Reading a nanobody interface with a MIP18 family-like protein

The surface this nanobody covers runs across helices, strands and loops of a MIP18 family-like domain-containing protein from Acidobacteriota. It offers aromatic rings to lean against, several acidic side chains, and backbone groups available for hydrogen bonds. All structures and binding effects described here are computed rather than measured.

Target sequence: MLTEERVWEALATVMDPEIPFSIVDLGLVYGVWVLPPDAVKVQVTLTVRGCPLIHRITDDIREAVSRHTGAKQVAVEVVWDPPWNPAMASPEVQKRMGWA

Starting nanobody: QVQLVESGGGMVQPGGSLRLSCAASGFKFRYNFMSWVRRAPGKGPEWVSTINGGGGLTSYAESVEGRFTISRDNAKNTLYLQMNSLKPEDTALYYCAKAFFFGGEPDYDYWGQGTQVTVSS

The predicted pose of the binder on its target:
């Protein structure tokens, strides 16, 4: 069944290619919408503007969400405002990285 | 179903304090940006404050900075607004809102019914 919860579970499996944490733990996911009957929109940012790995990350998101939820359409919107900063990451990530 | 229920409003004198609460259900509260938005009599909605899912990033309208503090308790699915040094111009209906960003601007897909704050002598 396509639900917001299952979409978040899928996103938690998508790793940042440079920082060894999921995009959810890093606070990179700004929004998730389930659009009935079978579409999902994901709003995401990246740790640096102009990251050359944008296509890899967006492809990973589409694949993970489609596989985990069965969604037929997965739209990924990359946004840059507000800019990501380390304070957005989970407390555990901040400790592990020395950002807190 | 997404539900946002505000409480904690009331009447206070200028210089007083109030703490607003918003109970959230029906969505993954801990992952979502949340905002407080207020509507003063005869005015349109005015953004007050925003906090990210983890609680580490907060922002405030210039008119409330230094006086209001947004916070959240993700274990209880609750958003808070601590309002200190209240002024008559803070009188408004205060809404809890599930926030996202459209074109770099905050926007809201769900709102509560609001809680009234009245500041008068």
């Amino acid at each position: 069944m396509l639900t917001e919860e299952r979409v978040w579970e899928a996103l938690a499996t998508v790793m940042d290619p440079e920082i060894p944490f999921s995009i959810v733990d890093l606070g990179l996911v700004y929004g998730v919408w389930v659009l009935p009957p079978d579409a999902v929109k994901v709003q995401v940012t990246l740790t640096v503007r102009g990251c050359p790995l944008i296509h890899r990350i967006t492809d990973d998101i589409r694949e993970a969400v489609s596989r985990h939820t069965g969604a037929k359409q997965v739209a990924v919107e990359v946004v840059w405002d507000p800019p990501w900063n380390p304070a957005m990451a989970s407390p555990e990530v901040q400790k592990r990285m020395g950002w807190a | 179903q997404v539900q946002l229920v505000e409480s904690g409003g009331g009447m206070v004198q200028p210089g007083g304090s109030l703490r607003l609460s918003c109970a959230a259900s029906g969505f993954k509260f801990r992952y979502n940006f949340m905002s407080w938005v207020r509507r003063a009599p005869g005015k349109g909605p005015e953004w007050v404050s925003t906090i990210n899912g983890g609680g580490g990033l907060t922002s405030y309208a210039e008119s409330v900075e230094g006086r209001f503090t947004i916070s959240r308790d993700n274990a209880k699915n609750t958003l808070y607004l601590q309002m200190n040094s209240l002024k008559p111009e803070d009188t408004a209906l205060y809404y809890c809102a599930k926030a996202f960003f459209f074109g770099g601007e905050p926007d809201y897909d769900y709102w509560g019914q609001g809680t009234q704050v009245t500041v008068s002598s």

Numbering runs sequentially along each chain, with no antibody scheme. In the binder's first recognition loop, CDR1, K28 and Y31 rest on target W8, Y31 also meets target V24, and F33 lies against target Y30. In CDR2, N52 and L57 touch target M88, with N52 hydrogen bonding to its backbone. In CDR3, F100 and D109 engage target W33, while F101 touches target P82 and bonds through its backbone to target Q43.

Each variant is built from and compared with the reference, the best design so far, beginning with this one.

With Y31L in place, the target is predicted to be engaged less well than by the reference. Leucine lacks the ring that spans target W8 and V24, a plausible cause, though the variant cannot be placed reliably on the target.

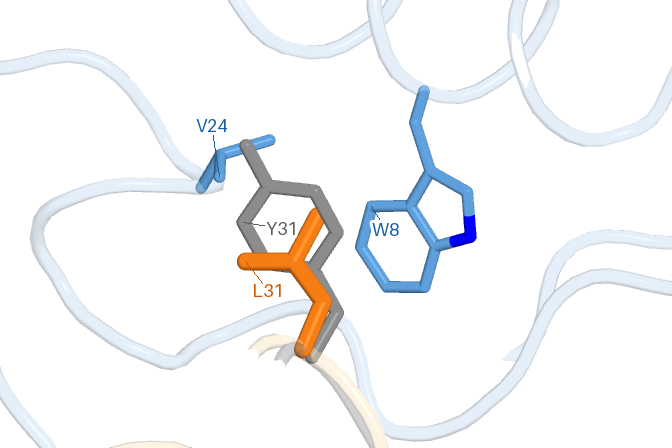
Y31L beside target W8 and V24, with the old side chain gray, the new one orange and the target blue. Only one of the repeated predictions is pictured each time, with dashes for its possible hydrogen bonds; the description keeps to bonds found in a majority of the models.

Together, Y31V, N52L and F101T are expected to weaken the complex greatly. They remove the rings facing target W8 and P82 and the amide that bonds to target M88. No dependable pose emerges, and the loss cannot be assigned to one change.

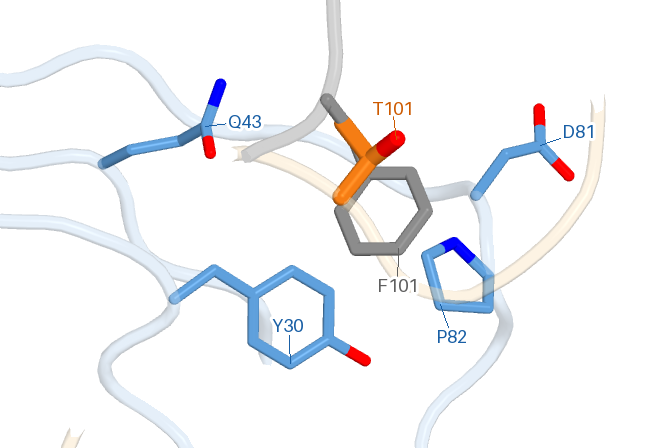
F101T, laid onto the earlier design's pose, near target Y30, Q43, D81 and P82.

Predicted affinity after Y31V, N52W and L57M is sharply reduced. CDR1 again loses its tyrosine, while both CDR2 residues touching target M88 are replaced. Tryptophan may crowd that spot, but the binding geometry is too uncertain to tell.

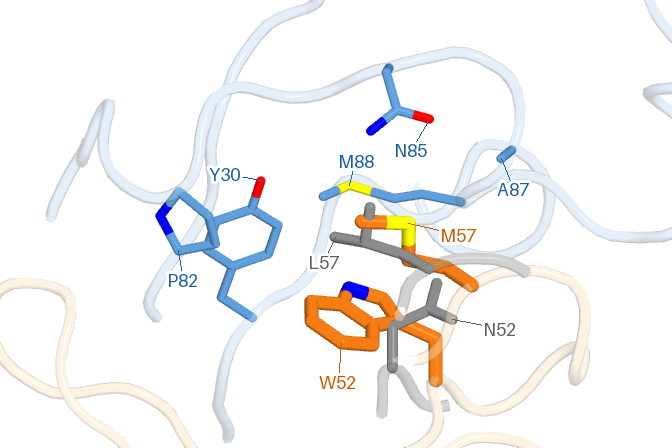
L57M and N52W near target Y30, P82, N85, A87 and M88.

In the calculations, G56S appears to compromise binding severely. This CDR2 glycine only grazes target A87, and the serine variant has no trustworthy pose, so the contacts do not explain the drop.

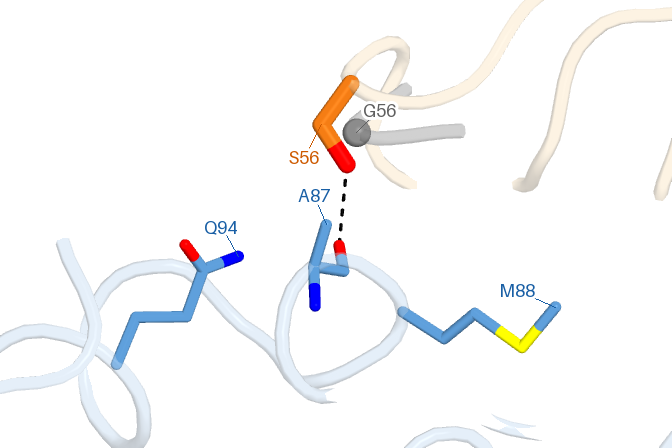
G56S near target A87, M88 and Q94.

The K28V variant's affinity is estimated to be far higher than that of the reference. Where lysine touches only target W8, valine packs against target E4, E5 and W8 and makes a backbone hydrogen bond to E4. Binder N32 also bonds to E4, although N52 loses its packing on target M88. Lysine might seem the natural partner for glutamates, but a compact side chain probably lets CDR1 settle closer to this helix. This variant becomes the reference.

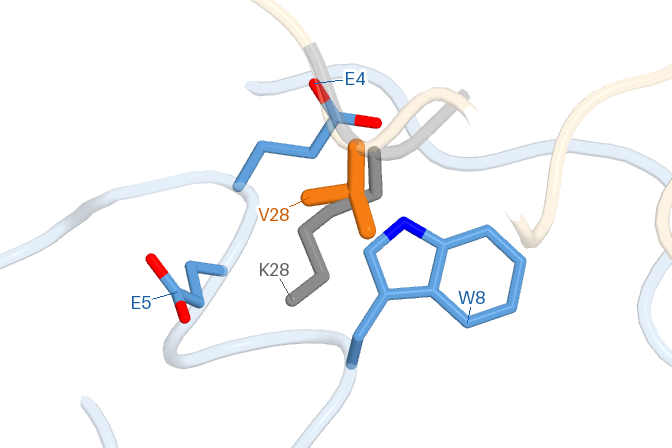
K28V beside target E4, E5 and W8.

In the variant combining G56A, G104L and D109G, modelled binding is far weaker than in the reference. The original glycines only brush target A87 and D81, whereas D109 supplies a side-chain hydrogen bond to target W33 that glycine cannot make. That loss or altered loop flexibility could matter, but the pose is unresolved.

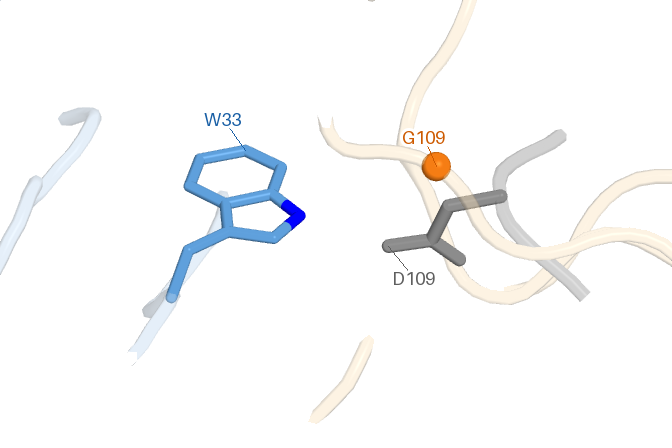
D109G beside target W33.

With G54F in place, the target is predicted to be engaged far better. Glycine makes no lasting contact here, while phenylalanine reaches from CDR2 to target V24, D25, A89, S90 and P91. Binder L57 also picks up target N85. The ring likely fills empty space between two stretches of the target chain, and it joins V28 in the reference.

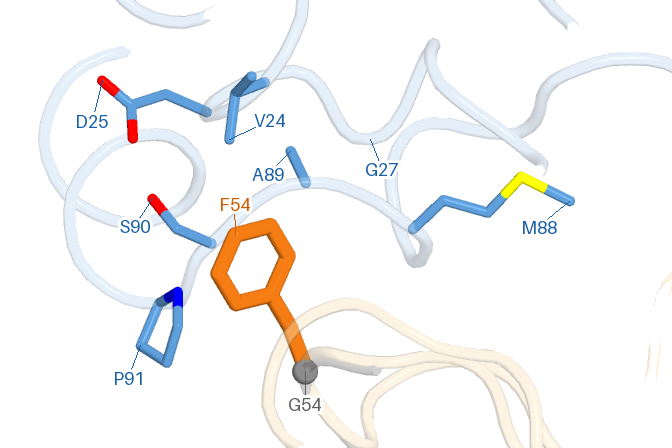
G54F among target V24, D25, A89, S90 and P91.

F101M is expected to leave the complex about as stable as before. Methionine keeps the contact with target P82 and the backbone bond to Q43, and touches target Y30, suggesting that a flexible hydrophobic chain can stand in for this ring. Binder G104 gains a backbone bond with target D81, while L57 loses target N85. The reference keeps F101.

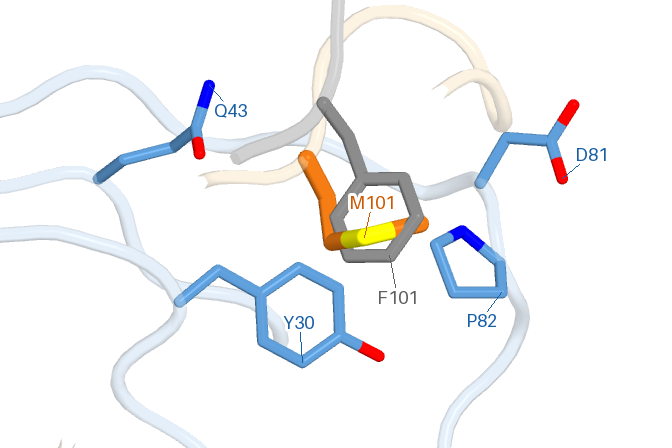
F101M near target Y30, Q43, D81 and P82.

Computed affinity after F54Y is essentially unchanged. Tyrosine covers the same patch and adds a hydrogen bond to the backbone of target V24. That bond may only repay the cost of taking the hydroxyl out of water. F54 stays.

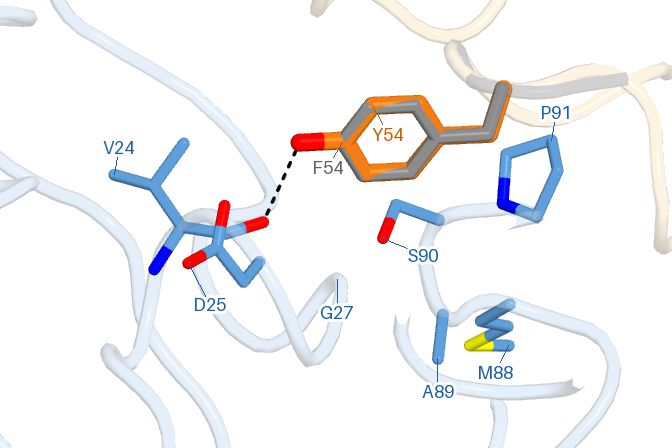
F54Y among target V24, D25, A89, S90 and P91.

In the model, N52H appears to compromise binding. Histidine preserves the hydrogen bond and packing with target M88, but binder F54 loses target V24 and L57 loses target N85. The larger side chain may nudge its CDR2 neighbours out of position.

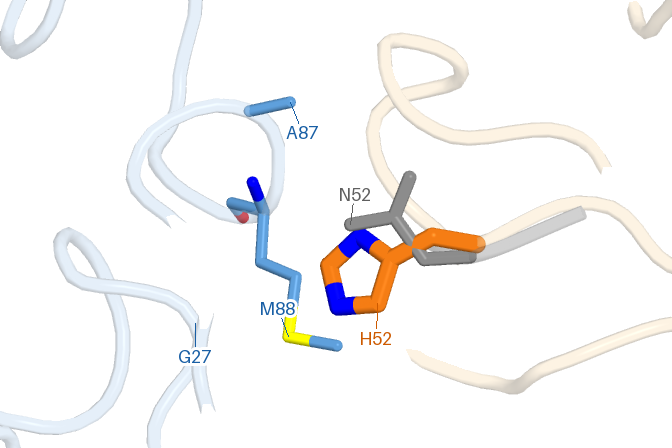
N52H near target G27, A87 and M88.

With F33W, L57V and D107A, affinity is estimated to be higher than that of the reference. The binder's new tryptophan keeps target Y30 and extends to M88, while valine holds M88 and trades target N85 for A87. Binder position 107 has no stable contact either way, and the backbone bond from V28 to target E4 shows up again. Broader aromatic coverage may help, though no change is tested alone. All three enter the reference.

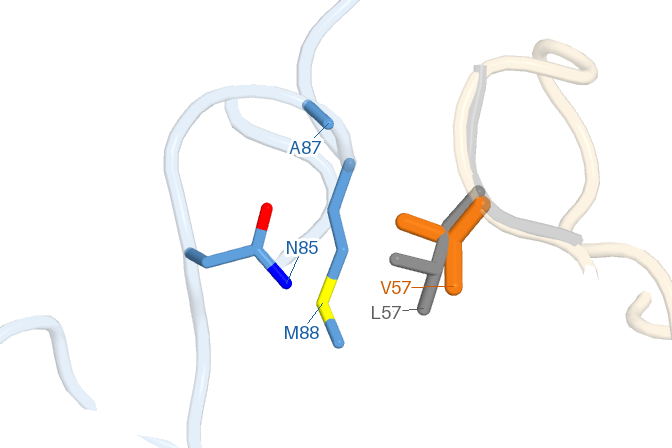
L57V beside target N85, A87 and M88.

In the F102E variant, predicted binding is about as strong as in the reference. Neither side chain at this CDR3 position holds a contact with the target, which probably explains why swapping a ring for a charge matters so little. The change is not kept.

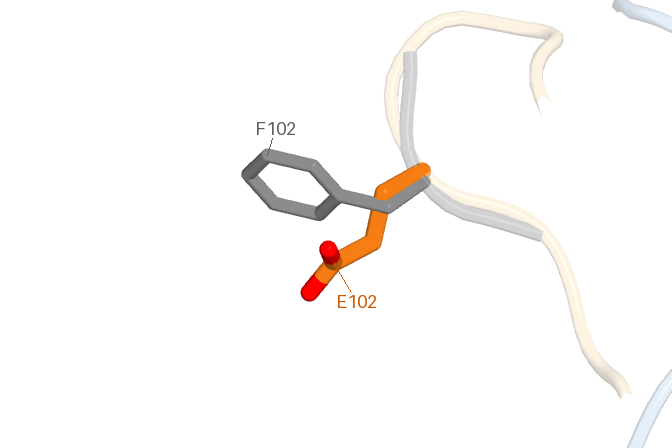
F102E, with no target residue close enough to draw.

With F27Y, K98W and G104N in place, the target is predicted to be engaged far less well. Binder positions 27 and 98 still only skim target E4 and V32, respectively. N104 now rests on target D81, and binder N32 bonds to E4. These added contacts leave the decline unexplained.

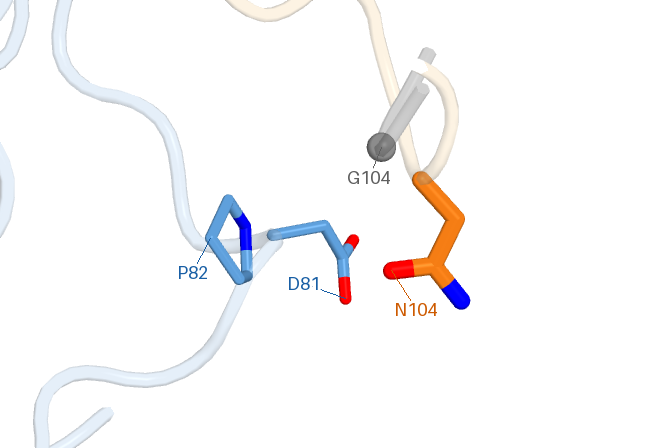
G104N beside target D81 and P82.

N52M is expected to weaken the complex. Methionine touches target M88 but cannot reproduce asparagine's hydrogen bond to its backbone. Binder V28 also loses its bond to target E4, and F54 and F101 lose packing on target P91 and Y30, respectively. As with histidine, extra bulk may disturb the wider fit.

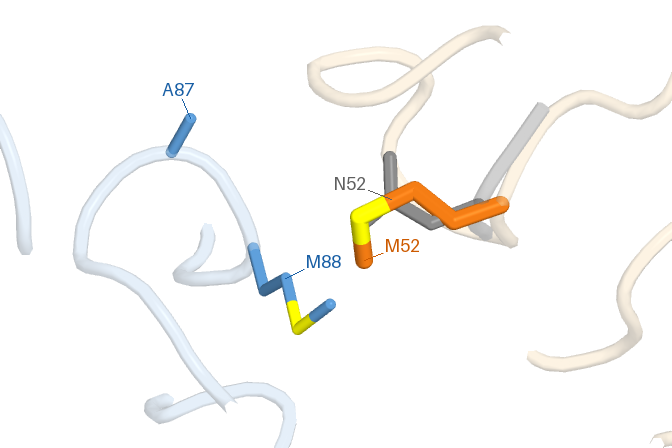
N52M beside target A87 and M88.

Modelled affinity after V57I is about the same. Isoleucine retains target A87 and M88 and stretches to N85, but the extra reach seems to add little. The reference keeps V57.

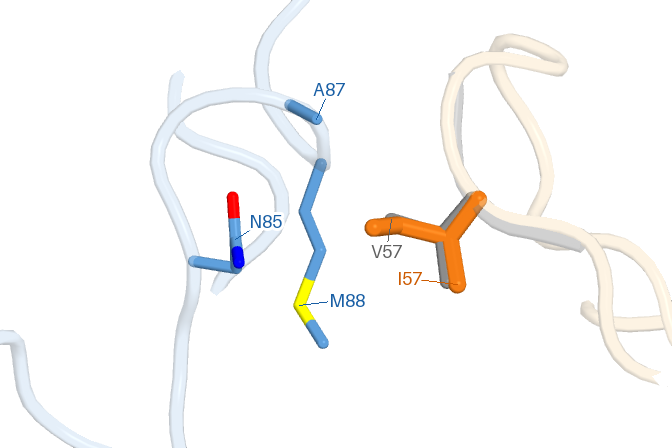
V57I beside target N85, A87 and M88.

Computed on the current reference, G56S appears to be neutral. Serine turns a glancing contact with target A87 into a hydrogen bond to its backbone, and binder R30 forms a salt bridge with target E5, while N52 loses its bond to target M88. The same change is very costly in the starting design, so its effect seems to depend on the surrounding interface. G56 stays.

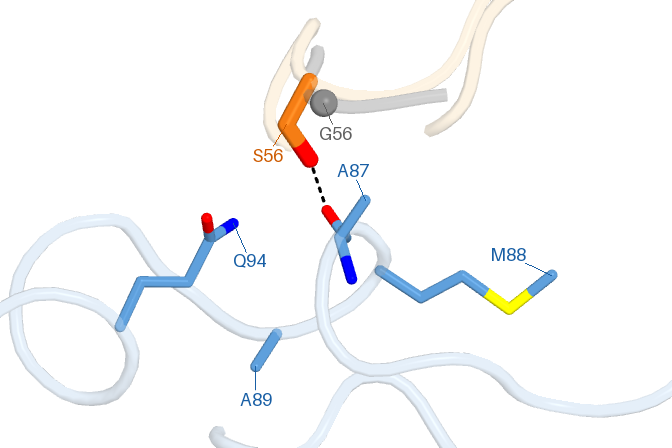
G56S near target A87, M88, A89 and Q94.

The F54L variant's affinity is estimated to be far lower than that of the reference. Leucine keeps target A89 and S90 but gives up V24, D25 and P91, and a bond from binder N32 to target E4 does not compensate. Being hydrophobic is apparently not enough here without a ring's reach.

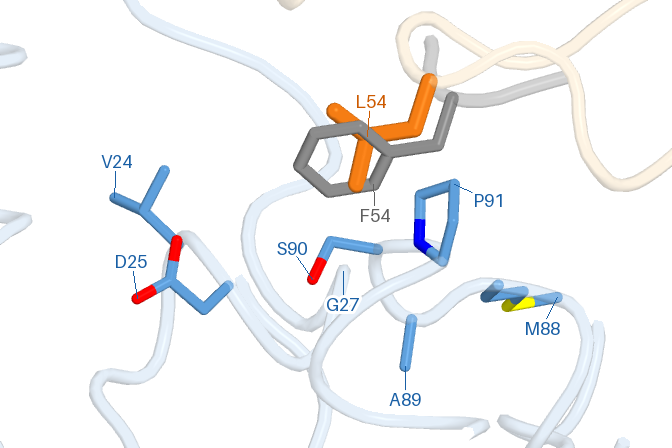
F54L among target V24, D25, A89, S90 and P91.

The best design overall carries K28V, F33W, G54F, L57V and D107A. It is predicted to bind far better than the start, with a confidently modelled interface.

Final nanobody: QVQLVESGGGMVQPGGSLRLSCAASGFVFRYNWMSWVRRAPGKGPEWVSTINGFGGVTSYAESVEGRFTISRDNAKNTLYLQMNSLKPEDTALYYCAKAFFFGGEPAYDYWGQGTQVTVSS

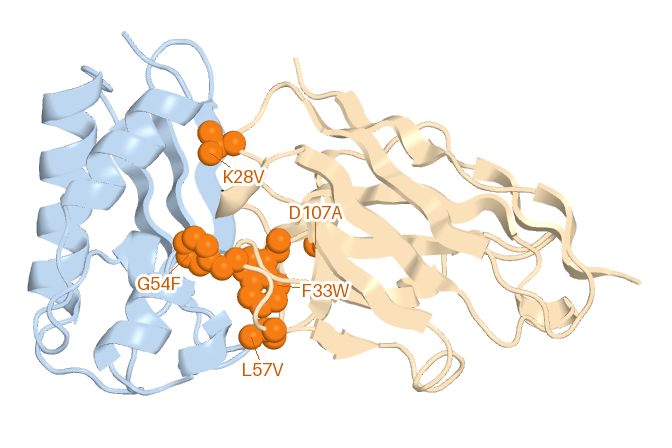
The final complex, with the target pale blue, the binder pale orange and side chains that differ from the start as orange spheres.

For this target, the predictions most clearly favor a compact valine at binder position 28, against the helix bearing target E4, E5 and W8, and phenylalanine or tyrosine at 54, bridging target V24 and D25 to A89, S90 and P91. Around target M88 they favor asparagine at 52, valine or isoleucine at 57, and tryptophan at 33, the last supported only as part of a combination. They also favor keeping Y31 on target W8 and V24, and phenylalanine or methionine at 101 on target P82. Binder F100 and D109 hold target W33, though neither is tested alone.

The predictions argue against leucine at 31 or 54 and bulkier residues at 52, and suggest caution in replacing G56. They give little reward for an added hydrogen bond or contact as such, and seem to favor side chains that fill the available space while leaving their neighbours in place.